# Shaping a nanobody against a MerR family regulator

A proline sat in a loop at the edge of an otherwise largely helical site, offering a binder both a rigid nonpolar ring and a backbone oxygen. The target was a MerR family transcriptional regulator from the Terrabacteria group, possibly a single domain of it, and the binder was a 113-residue nanobody.

Target sequence: MRIGELSERTGASVRALRYYEEQGLLRPSRTPSGQRVYTADAVARVGLLRRLYAAGLSSQVIARVMPCVDTPSTSVTGRTLEVMHGEHDRLSEQIEQLLATRDQLTLLIEAASTHHAAELAASAA

Starting nanobody: QVQLQESGGGLVQAGGSLRLSCAASGNTYSIYAMGWYRQAPGKEREFVAAINFRGSTSYADSVKGRFTISRDNAKNTVYLQMNSLKPEDTAVYYCASILSGYWGQGTQVTVSS

Modelled complex:
Amino acid sequence: MRIGELSERTGASVRALRYYEEQGLLRPSRTPSGQRVYTADAVARVGLLRRLYAAGLSSQVIARVMPCVDTPSTSVTGRTLEVMHGEHDRLSEQIEQLLATRDQLTLLIEAASTHHAAELAASAA
Amino acid sequence: QVQLQESGGGLVQAGGSLRLSCAASGNTYSIYAMGWYRQAPGKEREFVAAINFRGSTSYADSVKGRFTISRDNAKNTVYLQMNSLKPEDTAVYYCASILSGYWGQGTQVTVSS
Repeated sequence: MRIGELSERTGASVRALRYYEEQGLLRPSRTPSGQRVYTADAVARVGLLRRLYAAGLSSQVIARVMPCVDTPSTSVTGRTLEVMHGEHDRLSEQIEQLLATRDQLTLLIEAASTHHAAELAASAA
Repeated sequence: QVQLQESGGGLVQAGGSLRLSCAASGNTYSIYAMGWYRQAPGKEREFVAAINFRGSTSYADSVKGRFTISRDNAKNTVYLQMNSLKPEDTAVYYCASILSGYWGQGTQVTVSS
């Protein structure tokens, strides 16, 4: 199938599919004229890639975990789990930072609201 | 999203054979690699076999030469042919998508001596 059909079947944009190729995550064959051709396994592979990206994994992390499905083995699975635990910790740290940022904004909103109320009272006089 | 349904479990005498099936339904786009796992009472779940969309396979040492994993991509179905069964193979067998996080409900395999 061509890249347009792959895009339609997976819901990934053509731009996303080319990005996956650039990152070494998707490898098409070429016609003699140089056009990309994909086999049926590419549909399932793109579906998996989209699920991994939706979980917040970067292309670099995805490249480190994909051997688990490309060449299944117990040793590869162990390394994959270690990588995924590291990414989970990283996301947890980011969530904590975002919560702290939100709490700071709450304090600023409270201060602005107090000032606004004082301004309104002064002008009603 | 994706439902995995195992079938083919049951009671069999040692030395016998069973064939398990795992049918995937729903949005199956994310199912590139599938595996079979098993859990005996009081034990942790253990890896049995895996297969990817291109047919590359891997097996636990305890089942090599006795079990064969295969798949029919047109039917979104994965099979586990279990030959020369031993009482130690008694467990609930689960199919799962590798990295995608989908699991079946399990099917009981009981091997009597």

All structures and changes in binding were computed, and none was checked by experiment. Residues are numbered sequentially along each chain, not by an antibody scheme.

In the starting model, the nanobody's CDR1 loop lay along the helix bearing target V43, A44 and G47, with Y32 reaching across to target V69. CDR2 stretched from target D41 to the loop proline, P72, while CDR3 met a nonpolar patch around target V65 and V69, and also target R51. Each candidate was made from the best design so far, called the baseline, and replaced it only if predicted to bind better.

## 1. Y29L+I31L

In CDR1, Y29 rested against target R9 and V43, while I31 grazed target A44. The predicted effect of Y29L+I31L on binding was strongly detrimental. No reliable complex emerged. Leucine branches differently from either original residue and may have fitted poorly, but the two edits could not be separated.

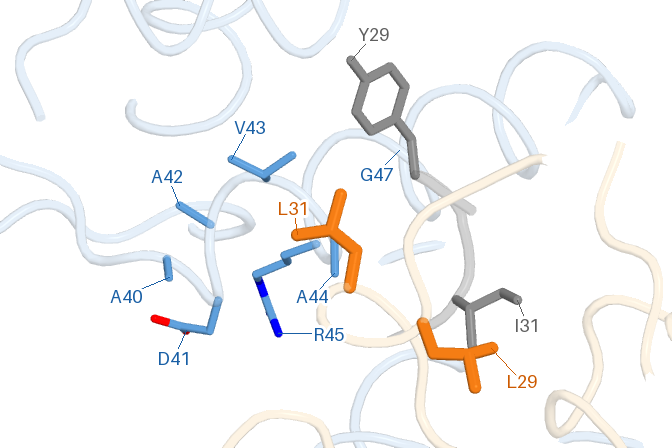
Y29L+I31L overlaid on the earlier pose near target V43 and A44, with old side chains gray, new ones orange and target residues blue. Each close-up shows one of several predicted models, with close polar atoms joined by dashes; the text goes by what most predictions agree on, which may be fewer bonds.

## 2. N52T+S100N

N52 in CDR2 hydrogen-bonded to the backbone of target V69 and D70, and the backbone of S100 in CDR3 bonded to target R51. With N52T+S100N, predicted binding got much worse. The binder could not be placed with certainty. Threonine may have been too short to replace the asparagine amide, although S100N could also have contributed.

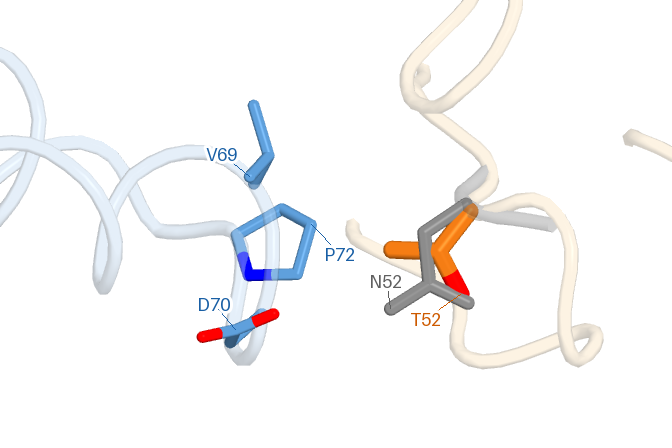
N52T overlaid on the earlier pose, beside target V69, D70 and P72.

## 3. S100T

This edit added a methyl group to S100, whose backbone bonded to target R51. The computed verdict on S100T was a large loss. The model gave no dependable binding position. Since threonine can make the same backbone bond, the contacts did not explain the result.

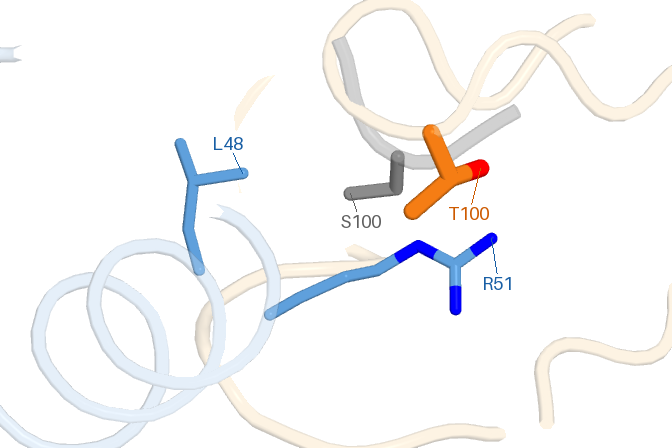
S100T overlaid on the earlier pose, beside target L48 and R51.

## 4. Y29S

Serine replaced the CDR1 tyrosine that leaned on target R9 and V43. Against the baseline, Y29S was predicted to bind better. S29 only brushed target V43, A44 and G47, so the ring's contacts were evidently dispensable, and a small side chain may have let the loop settle more comfortably. This candidate became the baseline.

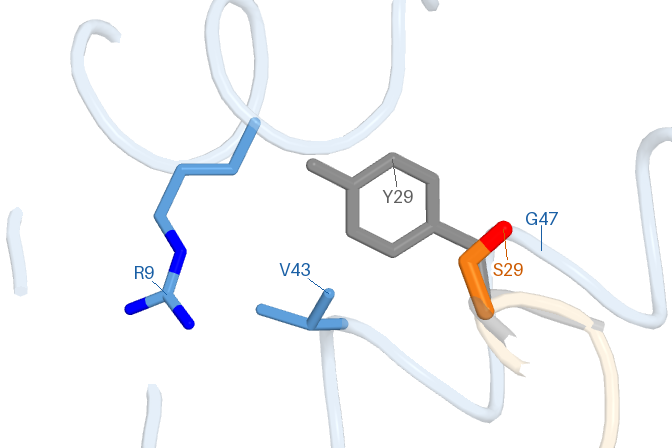
Y29S with target R9, V43 and G47.

## 5. S56N

S56 in CDR2 lay at the fringe of the interface, just reaching target D70 and P72. According to the prediction, S56N left the binder about as good at holding the target. Asparagine made the same faint contacts, suggesting one small polar residue served as well as another. The edit was not kept.

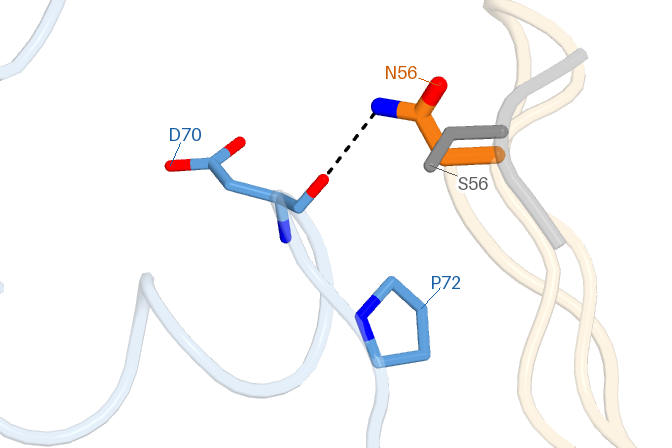
S56N with target D70 and P72.

## 6. R54N

R54 in CDR2 lay against target D41 and formed a salt bridge with it. Following R54N, the binder was expected to bind far more weakly. No trustworthy complex was found. Asparagine is shorter and uncharged, so losing the salt bridge was the likely cause.

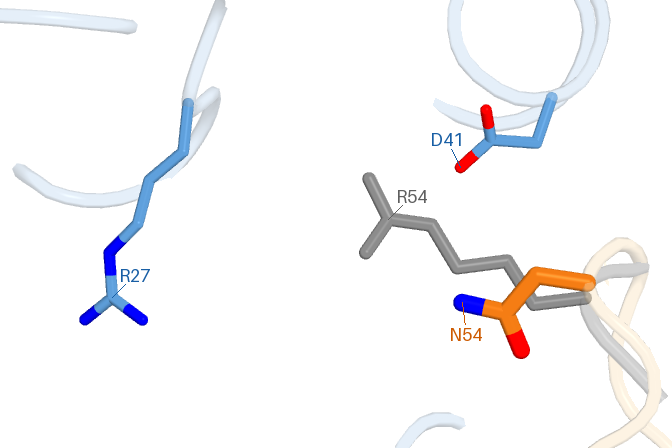
R54N with target R27 and D41.

## 7. S30K

S30 in CDR1 sat against target G47, where the absence of a side chain leaves the helix surface open. The modelled effect of S30K was severely detrimental. The binding position became uncertain. Lysine would have brought a positive charge near target R51, a plausible source of repulsion.

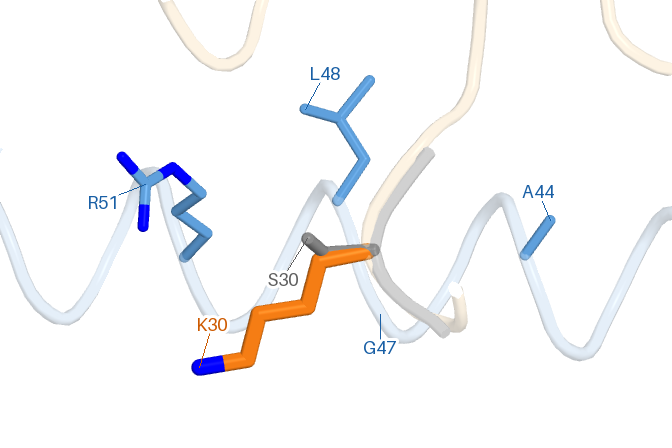
S30K overlaid on the earlier pose, near target A44, G47, L48 and R51.

## 8. F53L+S58E

In CDR2, F53 covered target A40, D41 and A44, while S58 touched target P72 and S73 and bonded to the P72 backbone. With F53L+S58E, computed binding fell sharply. No convincing arrangement remained. A long, charged glutamate may have been hard to accommodate against the target loop, though neither edit was tested alone.

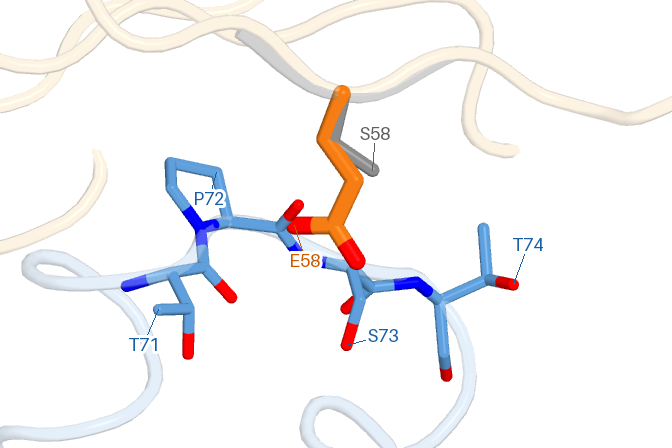
S58E overlaid on the earlier pose, beside target T71 to T74.

## 9. S30N+I98V+L99Y

S30 met target G47. In CDR3, I98 touched target V69, and L99 nestled among target L48, L52, V65, M66 and V69. The predicted verdict on S30N+I98V+L99Y was a heavy loss. The complex could not be modelled reliably. A bulky, hydroxyl-bearing tyrosine in that nonpolar pocket was the obvious suspect, but the other edits could have shared the blame.

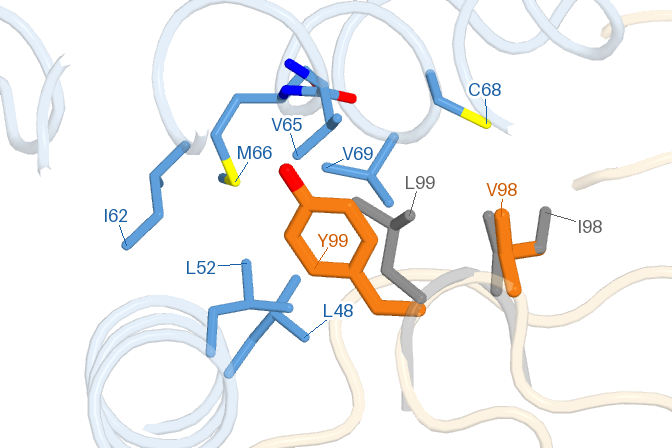
I98V and L99Y overlaid on the earlier pose, near target L48, L52, V65, M66 and V69.

## 10. A33Y+N52Y+F53W

A33 in CDR1 touched target V69, N52 bonded to the backbone of target V69 and D70, and F53 lay over target A40, D41 and A44. Relative to the baseline, A33Y+N52Y+F53W was computed to be far worse. No credible placement was obtained. Enlarging all three residues probably crowded the interface, besides removing the amide at position 52.

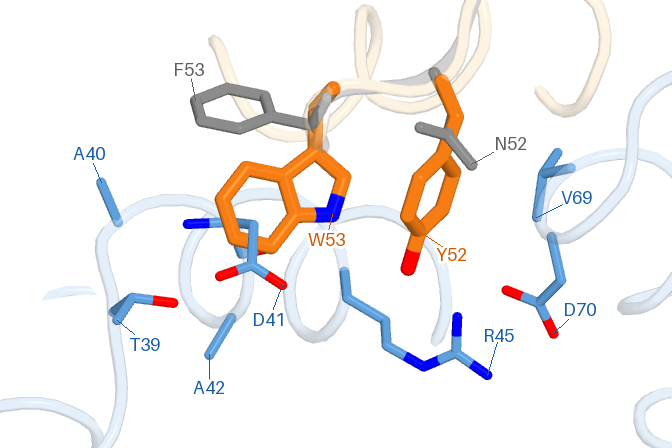
N52Y and F53W overlaid on the earlier pose, near target A40, D41, R45, V69 and D70.

## 11. S30F+S56N+S100T

S30 contacted target G47, S56 skimmed target D70 and P72, and S100 made its backbone bond to target R51. According to the prediction, S30F+S56N+S100T made the binder better at holding the target. F30 spanned target G47 and R51, T100 kept the bond while also pressing against R51, and N56 remained peripheral. Binder L99 traded contact with target L48 for C68.

An aromatic ring can suit both a flat glycine surface and an arginine side chain, so F30 was a plausible contributor, although it was never isolated. Alone, on earlier baselines, S56N had been neutral and S100T very harmful, showing that an edit's effect can depend on its surroundings. All three were carried forward.

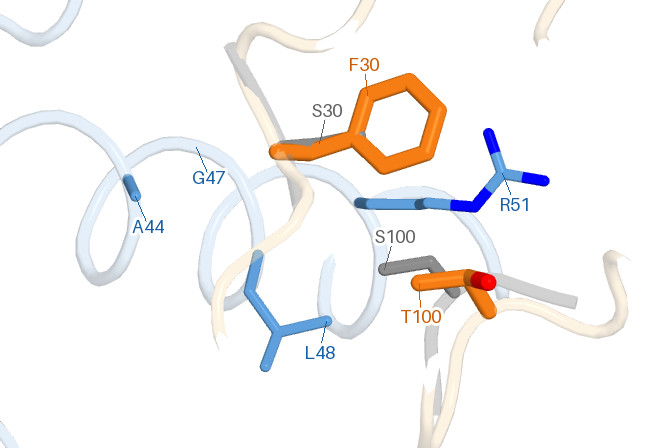
S30F and S100T with target A44, G47, L48 and R51.

## 12. N56L

N56 made only glancing contact with target D70 and P72. Following N56L, the binder was predicted to bind more weakly. Leucine grazed target D70 and T71, and binder S58 moved its hydrogen bond from the backbone of target S73 to that of P72. A nonpolar side chain probably gained little beside an aspartate, where it found almost nothing to bury.

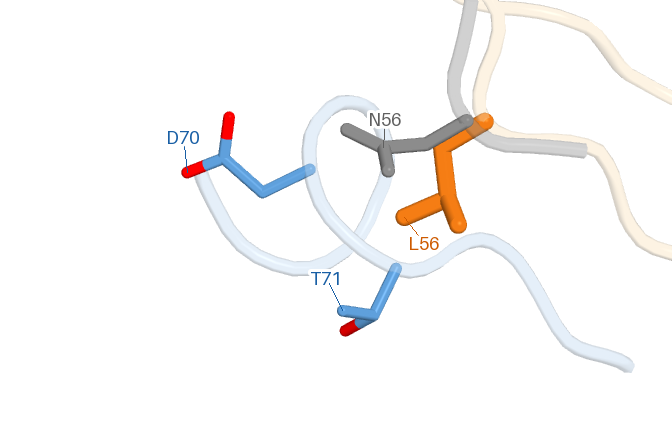
N56L with target D70 and T71.

## 13. R54Y+I98F

R54 paired with target D41, and I98 lay against target C68 and V69. The computed effect of R54Y+I98F was strongly detrimental. The binder had no dependable position. Removing the positive charge again could have sufficed, leaving the effect of the larger residue at 98 unknown.

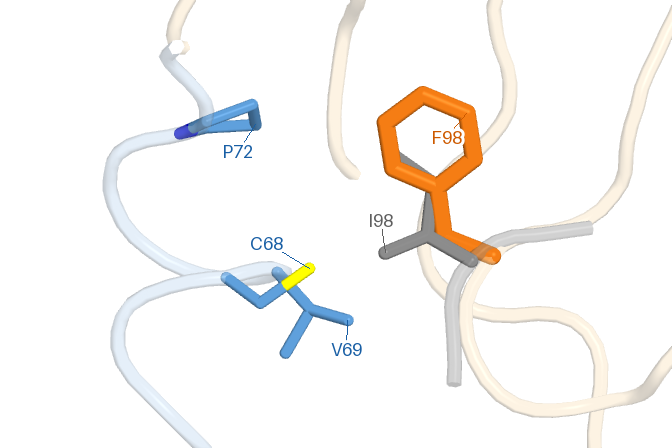
I98F with target C68, V69 and P72.

## 14. A33G

This edit removed the methyl group with which A33 touched target V69. With A33G, predicted binding got worse. Glycine scarcely reached the valine. Binder F47 and S58 also lost contact with target S73, and binder Y102 eased away from target R51, while S58 gained a bond to the target P72 backbone. The methyl group probably filled a small space and steadied the fit.

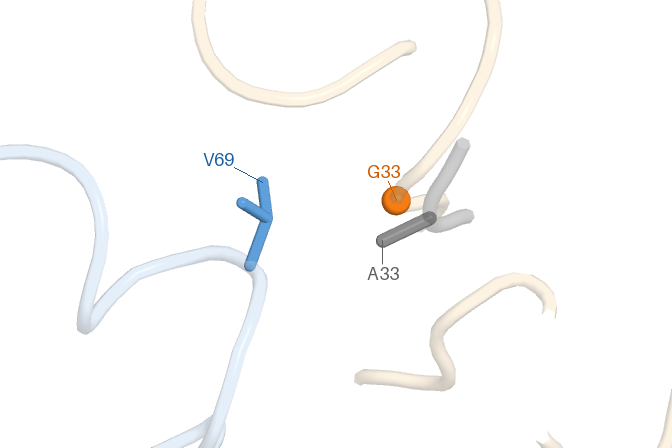
A33G with target V69.

## 15. F53P

F53 lay across target A40, D41 and A44. The modelled verdict on F53P was a loss. Proline retained only the D41 contact, and binder S58 again shifted its bond from target S73 to P72. The smaller footprint was not necessarily the cause, since proline also restricts the backbone and may have distorted CDR2 next to N52 and R54.

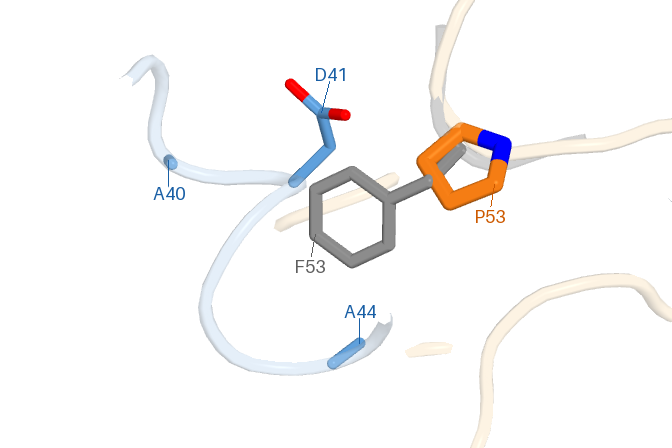
F53P with target A40, D41 and A44.

## 16. S29E+S58N

S29 brushed target V43, A44 and G47, while S58 touched target P72 and S73 and bonded to the S73 backbone. Against the baseline, S29E+S58N was predicted to be roughly equivalent. E29 only grazed target R9, V43 and A44, with no salt bridge, and N58 contacted P72 and bonded to its backbone. One loop bond apparently substituted for another, and neither edit was kept.

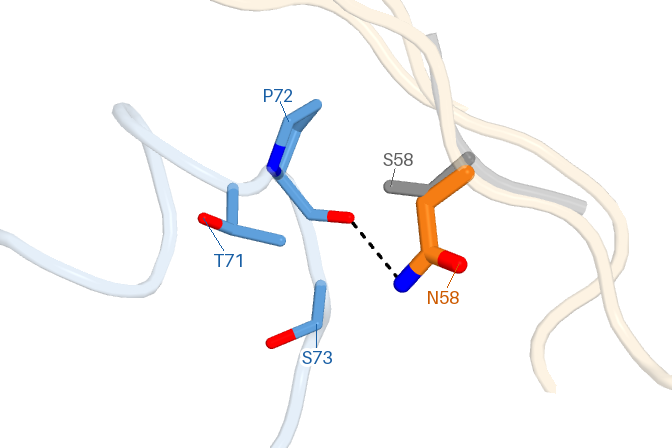
S58N with target T71, P72 and S73.

## 17. F53L+S58G

F53 covered target A40, D41 and A44, and S58 lay against target P72 and S73, bonded to the latter's backbone. According to the prediction, F53L+S58G improved the binder's hold. L53 contacted only target D41, and G58 hardly reached P72. However, binder framework residue F47 gained contacts with target P72, T74 and T77. Binder N52 lost its bond to target D70, and binder Y102 loosened from target R51.

Removing the side chain at 58 may have let the target loop approach the framework, though the credit could not be divided between the edits. The contrast with candidate 8 pointed to glutamate as the problem there, albeit on a different baseline. Both edits were carried forward.

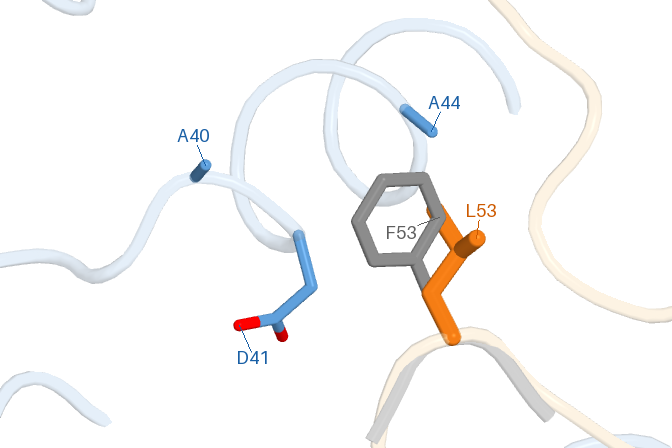
F53L with target A40, D41 and A44.

## 18. R54L+N56S+G58P

R54 formed the salt bridge with target D41, while N56 and G58 lightly touched target D70 and P72, respectively. Following R54L+N56S+G58P, the binder was expected to bind much more weakly. L54 still contacted D41 but could not pair with its charge. S56 stayed marginal and P58 pressed against P72, while binder F47 lost target T77 and binder L99 lost target L52. The missing salt bridge fitted the earlier results at 54, although proline may have added strain.

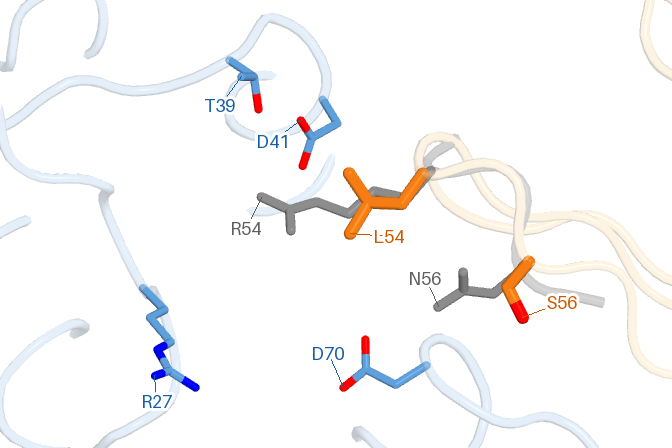
R54L and N56S with target R27, T39, D41 and D70.

## 19. A50Y+Y102D

A50 in CDR2 sat against target P72, and Y102 in CDR3 just reached target R51. The predicted effect of A50Y+Y102D was severely detrimental. No reliable complex formed in the model. Tyrosine probably overfilled the space beside the proline, though the aspartate's part could not be separated.

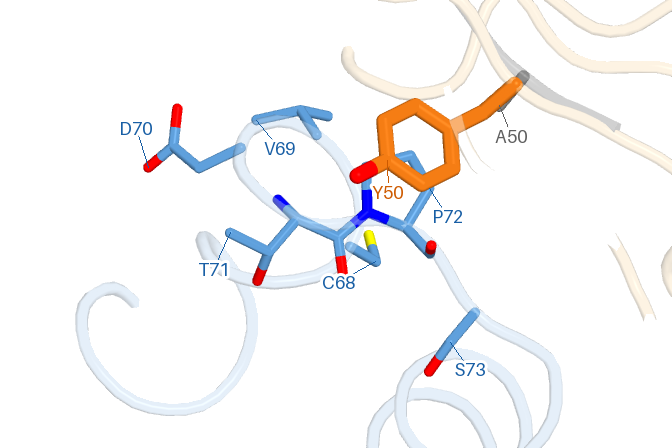
A50Y overlaid on the earlier pose, beside target C68 to S73.

## The resulting design

The best design was candidate 17, carrying Y29S+S30F+F53L+S56N+S58G+S100T. It was predicted to bind far better than the starting nanobody, with a confidently modelled interface.

Final nanobody: QVQLQESGGGLVQAGGSLRLSCAASGNTSFIYAMGWYRQAPGKEREFVAAINLRGNTGYADSVKGRFTISRDNAKNTVYLQMNSLKPEDTAVYYCASILTGYWGQGTQVTVSS

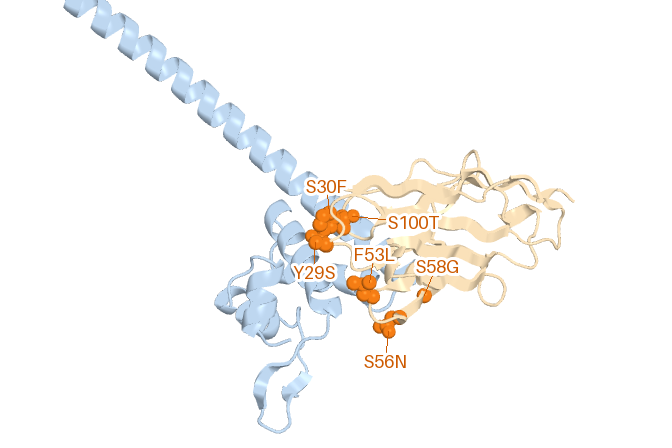
The final complex, with the target pale blue, the binder pale orange and side chains that differ from the start shown as orange spheres.

## What this target asks of a binder

The predictions favored a nonpolar core with polar anchors around it. Binder L99 occupied the pocket formed by target L48, L52, V65, M66, C68 and V69, while binder Y32, A33 and I98 surrounded V69. Binder R54 supplied the positive charge for target D41, and every candidate lacking it fared far worse. Binder N52 offered an amide to the target V69 backbone, and the backbone at binder position 100 bonded to target R51.

Around this core, the favored combination had a small polar residue at binder position 29, an aromatic ring at 30 over target G47 and R51, leucine at 53 and a small polar residue at 56. Alanine at 50 and glycine at 58 accompanied close contact between framework F47 and the target's P72 loop. Several of these preferences rested on combined edits.

The single edits argued against lysine at binder position 30, glycine at 33, proline at 53, asparagine at 54 and leucine at 56. Less directly, the predictions discouraged large aromatics at 33, 50, 52, 98 and 99, and glutamate at 58.